# Fitting a minibinder to an antidote protein's helices

A surface that mixes small hydrophobic side chains with tyrosines and charged groups poses an awkward problem: a binder has to cover the greasy parts without burying polar atoms that have no partner. The addiction module antidote protein from Bifidobacterium presented such a surface to an 87-residue minibinder. All structures here were computed, and each effect came from comparing predicted interfaces rather than from measurement.

Target sequence: MQSKQIQEAATVAYIEDQFKSEDPMLIQSAAGNLARLYGMTTLSQLTGLARPSLYRSLCENGNPSFQTMCRILDAMGYTVSVRRKEQNPNE

Starting binder: SDEEEIIARVKAVLKPAMAELERFMREREREWWESRNDDDGDDDDDDDDDAEEFISEMDRAFDRLLDRIDRSFEEKVEAIIEAARRG

Backbone model:
């Protein structure tokens, strides 16, 4: 139970929470922070995207395609899934 | 459990650290866009070599900030773990 294992678990939990946001700008910002923590040079090698293209895609004013975002997340070991929003249960 | 509570406390400390990193990157990205896209996009005037150099400097500045935040964050995580073990 090392400090670094706890830090990694907290980071994963934080990113998962950010991706539950209803604001797509927050989701894109969280993905960008995750990519920068992972290493933009390593991501460039793994995705085949040039580093300037990664920065343009992940900056606040970027507009990456969904396909591009999925490639970046997959390279970092994350998968994209869909969850239906909860509705008030009928009792 | 104790581990779930520790992770939750660490996550709460991580949140402001991530906000600081985000503000830093937003400022640097704004400087980059202002320096490169003062004309419209009919022809990107700037060379990719200039973009690579600027991006490399952003990476180094980000790494320095990240190192500082990581050290402070590790100290806080160790304090949280120590406090939990004392009860």
């Amino acid at each position: 139970m090392q400090s670094k294992q706890i830090q990694e678990a907290a980071t994963v939990a934080y990113i998962e929470d950010q991706f539950k946001s209803e604001d797509p700008m927050l989701i894109q910002s969280a993905a960008g922070n995750l990519a920068r923590l992972y290493g933009m040079t390593t991501l460039s090698q793994l995705t085949g995207l040039a580093r300037p293209s990664l920065y343009r895609s992940l900056c606040e004013n970027g507009n990456p395609s969904f396909q591009t975002m999925c490639r970046i997340l997959d390279a970092m070991g994350y998968t994209v899934s869909v969850r239906r929003k909860e509705q008030n249960p009928n009792e | 459990s104790d581990e779930e509570e520790i992770i939750a406390r660490v996550k709460a400390v991580l949140k402001p650290a991530m906000a600081e990193l985000e503000r830093f990157m937003r400022e640097r990205e704004r400087e980059w866009w202002e320096s490169r896209n003062d004309d419209d996009g009919d022809d990107d005037d700037d060379d990719d070599d200039d973009a690579e150099e600027f991006i490399s400097e952003m990476d180094r500045a980000f790494d320095r900030l990240l190192d500082r935040i990581d050290r402070s964050f590790e100290e806080k995580v160790e304090a949280i773990i120590e406090a939990a073990r004392r009860g």

The binder laid two helices, joined by an acidic loop, across the target. Each variant was built on the best design so far, called the template. Swaps always name binder residues.

## Around target Y55 and the neighboring loop

W33→F shrank a ring that rested on target C59. The variant scored level with the template and was not kept. Phenylalanine found no steady partner, suggesting that this contact mattered little at that stage.

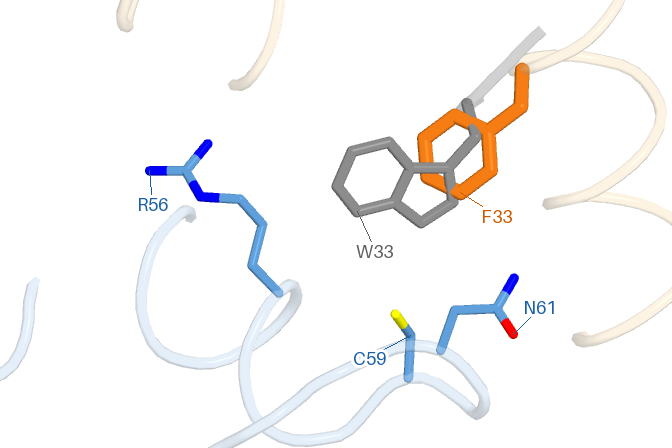
W33→F near target R56, C59 and N61, with the old side chain gray, the new one orange and target residues blue. Each close-up shows one of several predicted models, with close polar atoms joined by dashes; the discussion ignores those that don't recur across predictions.

I55→A trimmed a side chain lying against target R51 and Y55. It was predicted to bind far better and became the template. Alanine still touched target Y55, while binder E22 gained a hydrogen bond to target Y14. Removing bulk probably let the whole binder settle differently, and alanine also suits a helix.

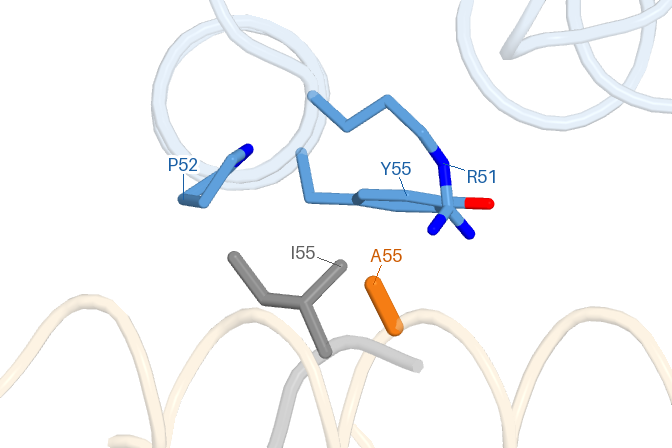
I55→A beside target R51, P52 and Y55.

I7→L + E52→K + A55→L altered contacts with target A9 and A10, a salt bridge to target R51, and the packing on target Y55. The variant fell far below the template, and the prediction could not place it reliably. Renewed bulk and a lysine facing arginine were both plausible causes.

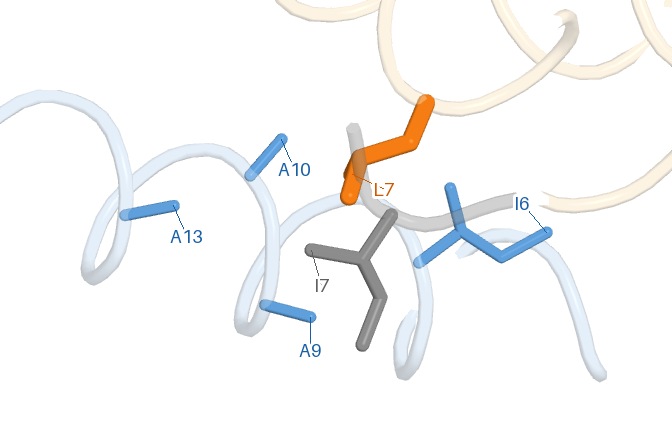
I7→L among target I6, A9, A10 and A13.

## The target's first helix and the P52 patch

L14→I + D47→L + F73→L changed residues that only grazed the target: the first at Q7, A10 and T11, the second at R56, the third at Q7. This combination came out ahead in the prediction and was carried forward. Isoleucine settled against target A10 and T11, and the loop leucine covered target P52 and R56, while binder L73 stayed marginal. Either new patch of packing could have supplied the gain.

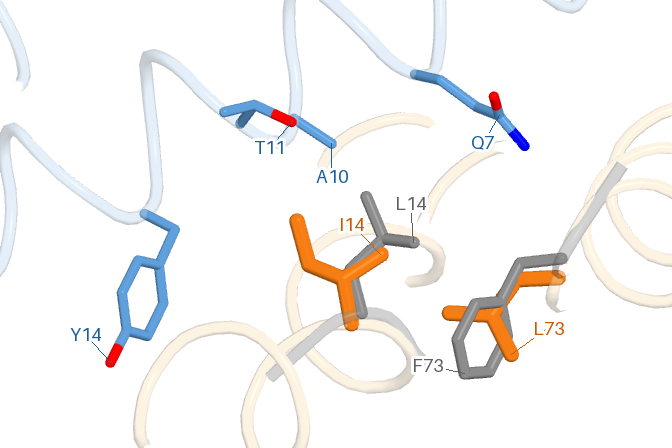
L14→I and F73→L near target Q7, A10, T11 and Y14.

In D45→L + E52→Q + F62→Y, the aspartate had lacked a steady partner, the glutamate had paired with target R51, and the phenylalanine had touched target N33, R36 and L37. The variant scored above the template and replaced it. Leucine reached target P52, S53 and R56, glutamine met P52, and tyrosine retained R36 and L37. A hydrophobic foothold for the loop may have helped, although no swap was isolated.

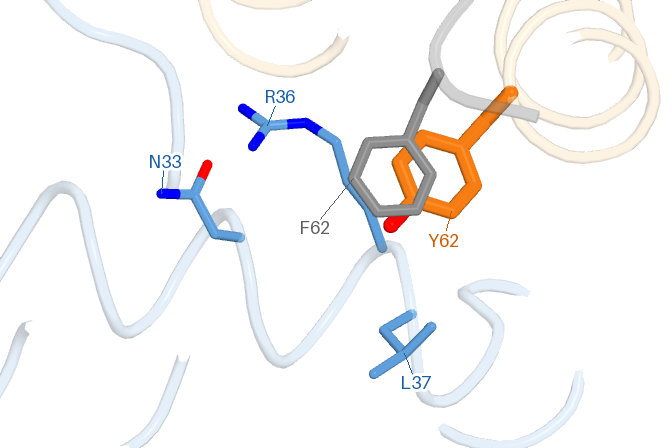
F62→Y beside target N33, R36 and L37.

W33→L + S56→Y + Y62→V replaced a ring on target Y55, R56 and C59, a hydrogen bond to target R51, and a ring on target R36 and L37. Predicted binding was far worse. Leucine lost steady contact, tyrosine leaned on target R51 without the bond, and valine hardly reached its neighbors. Shrinking two aromatics together probably left gaps.

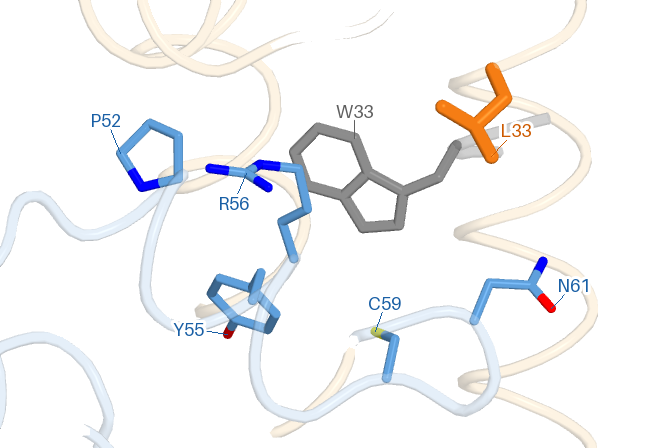
W33→L near target Y55, R56 and C59.

K11→A + E22→D + L45→D changed a salt bridge to target D17, hydrogen bonds to target Y14 and Q18, and the loop contact around target P52. It came out far behind in the prediction. The bridge and foothold vanished, and binder D22 bonded to target Y14 and N33. Any of these changes could have contributed.

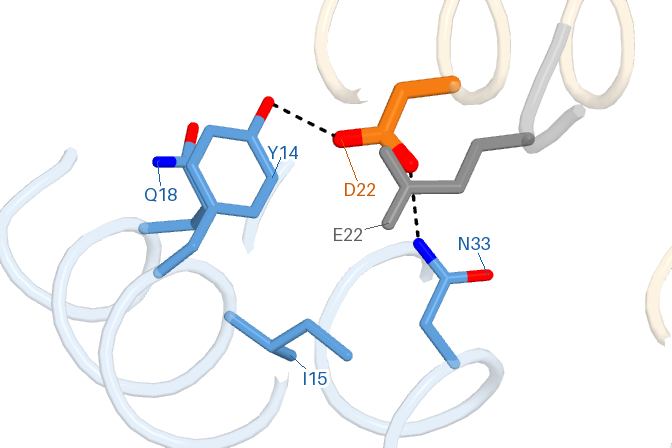
E22→D among target Y14, Q18 and N33.

## The edges of the site

R30→L removed a salt bridge to target E60. The variant scored below the template. Leucine touched target C59, E60 and N61, but nonpolar contact with this polar loop apparently could not replace charge pairing. Hydrogen bonds to target Y14 also disappeared.

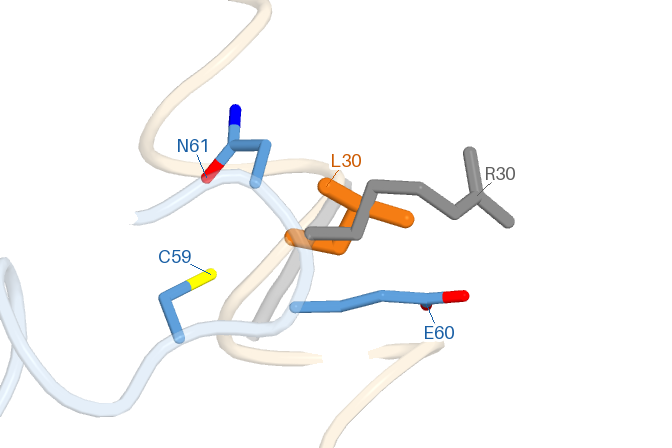
R30→L beside target C59, E60 and N61.

At the opposite end, V77→Y enlarged a residue resting on target Q7. It was predicted to bind far worse. The ring lay on target S3 and I6, and binder I81 lost its contact with S3, suggesting that tyrosine crowded this corner.

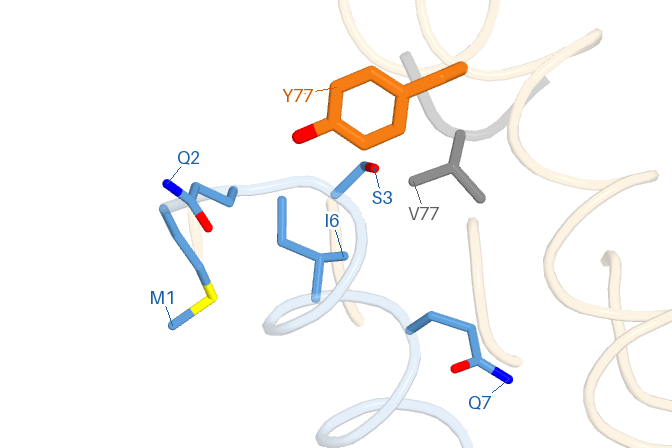
V77→Y near target S3, I6 and Q7.

M18→L + R30→K + A55→L involved packing on target T11 and Y14, the bridge to target E60, and contact with target R51, P52 and Y55. The result scored far below the template. Binder L18 missed target T11, lysine formed no bridge, and binder L55 kept alanine's partners. Shorter reach at the first two positions and crowding at the third were possible explanations.

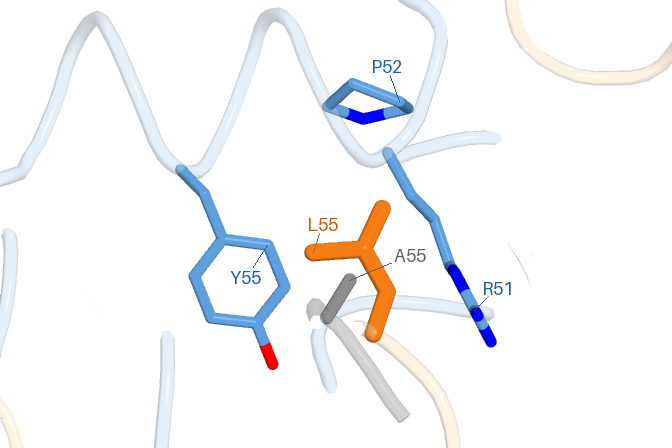
A55→L against target R51, P52 and Y55.

Q52→Y put a ring where glutamine touched target P52. The prediction was essentially unchanged, so the template stayed. Tyrosine met the same proline, but binder L45 lost target P52 and S53, perhaps cancelling any benefit.

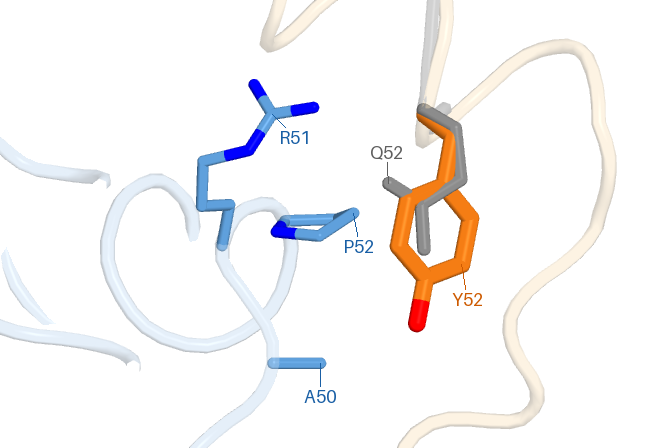
Q52→Y beside target A50, R51 and P52.

I7→A + K15→W + E78→D changed residues touching target A10, Y14 and, faintly, S3. This variant came out behind in the prediction. Tryptophan lay on target Y14 and D17 and bonded to the A10 backbone, while aspartate bonded to target S3. Alanine made no lasting contact, however, and binder V10 and K11 lost some packing, which may have outweighed the additions.

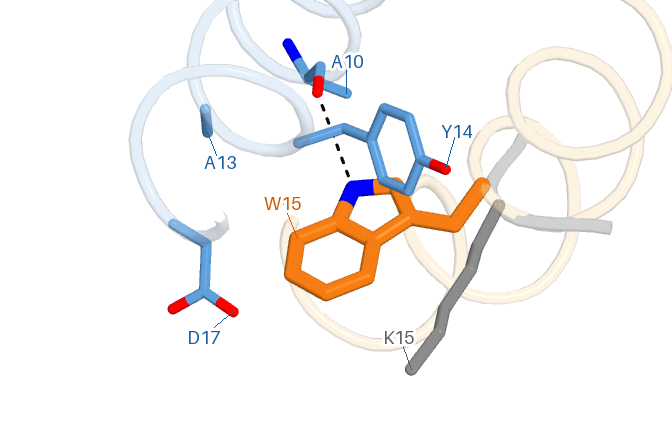
K15→W near target A10, A13, Y14 and D17.

L45→M + Q52→L + I81→A altered two residues on the target's P52 patch and one on its S3 and I6. It was predicted to bind far worse. Leucine kept the proline contact, but methionine found no stable seat and alanine only brushed target I6. Both ends of the interface probably loosened.

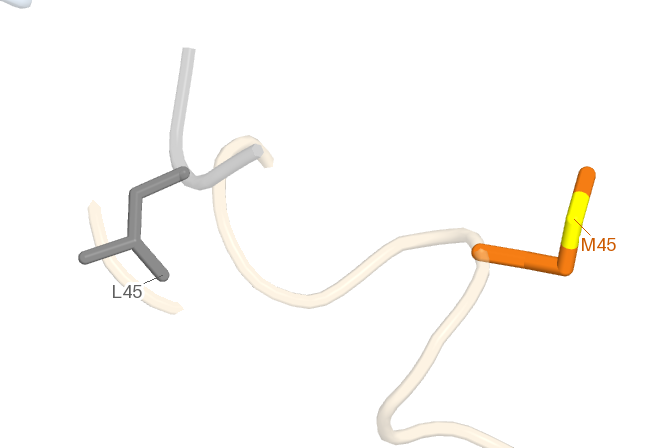
L45→M, with the old binder laid onto the new pose and no target residue close enough to draw.

## Around target Y14 and R36

A19→D + R26→G + V77→T replaced a residue whose backbone bonded to target Y14, one touching target E60, and one on target Q7. The variant scored far below the template. Aspartate only skimmed target Y14, glycine lost contact, and threonine shifted to target S3 and I6. Binder E22 also let go of target Y14, and glycine may have weakened the helix.

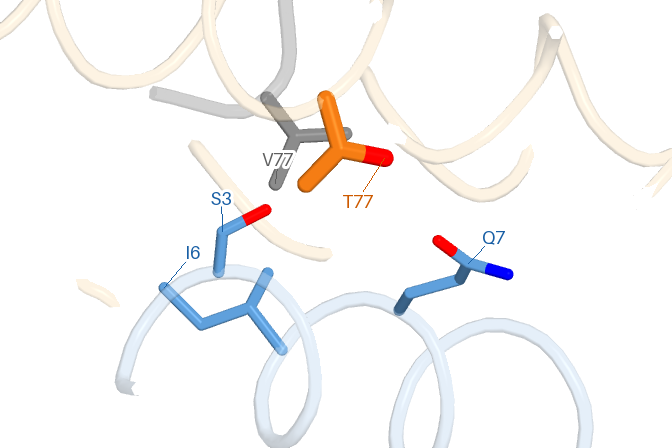
V77→T beside target S3, I6 and Q7.

E3→D + E22→M + A55→P changed a contact with target M1, the hydrogen bonds to target Y14 and Q18, and the fit against target Y55. It finished far behind in the prediction. Aspartate scarcely reached target M1, methionine kept glutamate's neighbors without the bonds, and proline lost contact, plausibly by distorting its helix.

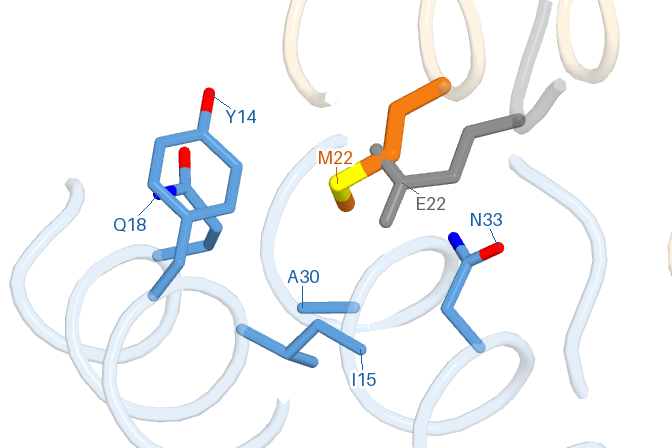
E22→M among target Y14, Q18 and N33.

K15→R + M25→W + A55→V enlarged residues lying on target Y14, R36 and the R51/P52/Y55 cluster. Predicted binding was far worse. Arginine stayed on target Y14, tryptophan added target Y55, and valine lost it. The extra bulk may have displaced the binder, since hydrogen bonds to target Y14 broke too.

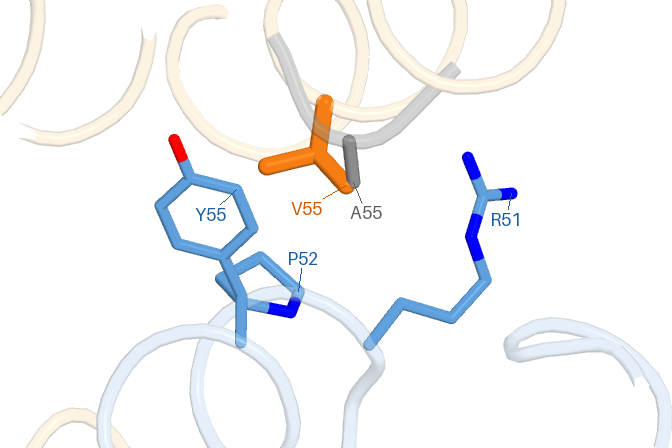
A55→V near target R51, P52 and Y55.

K11→S + E22→K + E29→D changed the partners of target D17, of target Y14 and Q18, and of target R36. The variant scored far below the template, with no trustworthy placement to inspect. Removing one charge, reversing another and shortening a third side chain probably disrupted too much polar pairing.

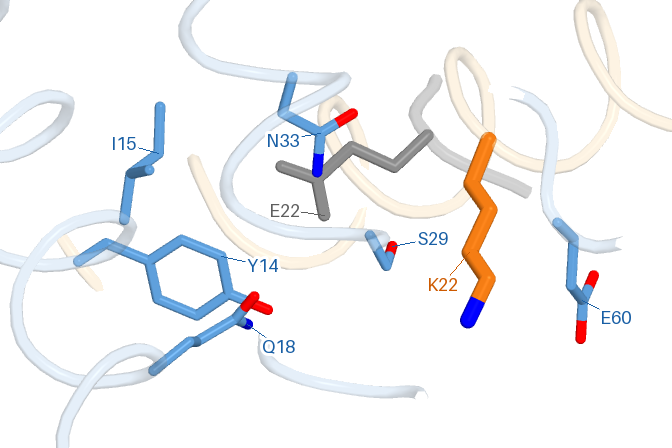
E22→K near target Y14, Q18, S29 and N33.

I6→Y + E22→D + R30→I altered packing on the target's own I6, the bonds to its Y14 and Q18, and the bridge to its E60. This came out behind in the prediction. Tyrosine kept target I6, aspartate touched only target N33, and isoleucine lay against target C59 and E60. The lost polar interactions were the likely cost.

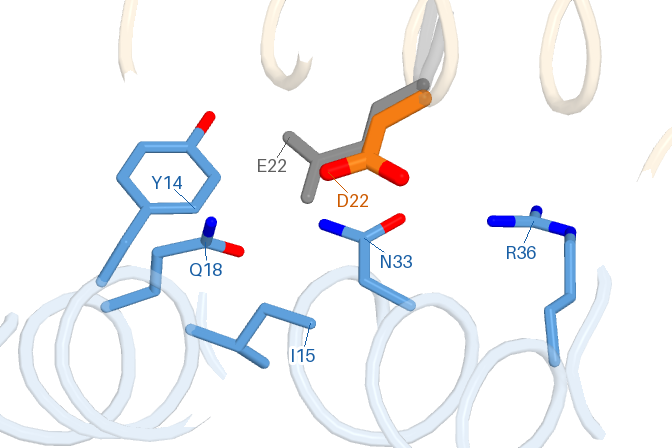
E22→D beside target Y14, Q18, N33 and R36.

## The whole interface

The best design carried L14→I + D45→L + D47→L + E52→Q + I55→A + F62→Y + F73→L. It was predicted to bind far better than the start, with a confidently modelled interface.

Final binder: SDEEEIIARVKAVIKPAMAELERFMREREREWWESRNDDDGDDDLDLDDDAQEFASEMDRAYDRLLDRIDRSLEEKVEAIIEAARRG

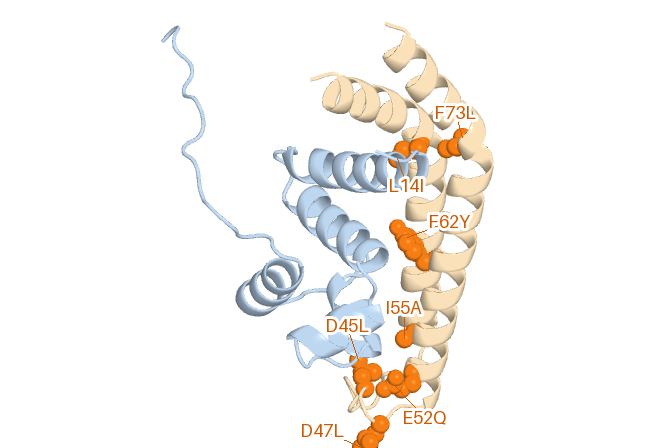
The final complex, with the target pale blue, the binder pale orange and side chains that differ from the start as orange spheres.

The predictions most clearly favored alanine at binder position 55, against target R51, P52 and Y55. Combined swaps also supported binder I14 on target A10 and T11, a loop leucine at 45 on target P52 and R56, and an aromatic at 62 on target R36 and L37. Binder position 52 accepted glutamine or tyrosine.

Around this packing, the favored design kept matched polar partners: binder K11 with target D17, binder E22 with target Y14 and Q18, binder E29 with target R36, and binder R30 with target E60, though only the last was tested alone. The predictions argued against trading that arginine for a hydrophobe or replacing binder V77 with a large ring. Less directly, they disfavored bulk or proline at binder position 55, and shortening, neutralizing or reversing the charge of binder E22.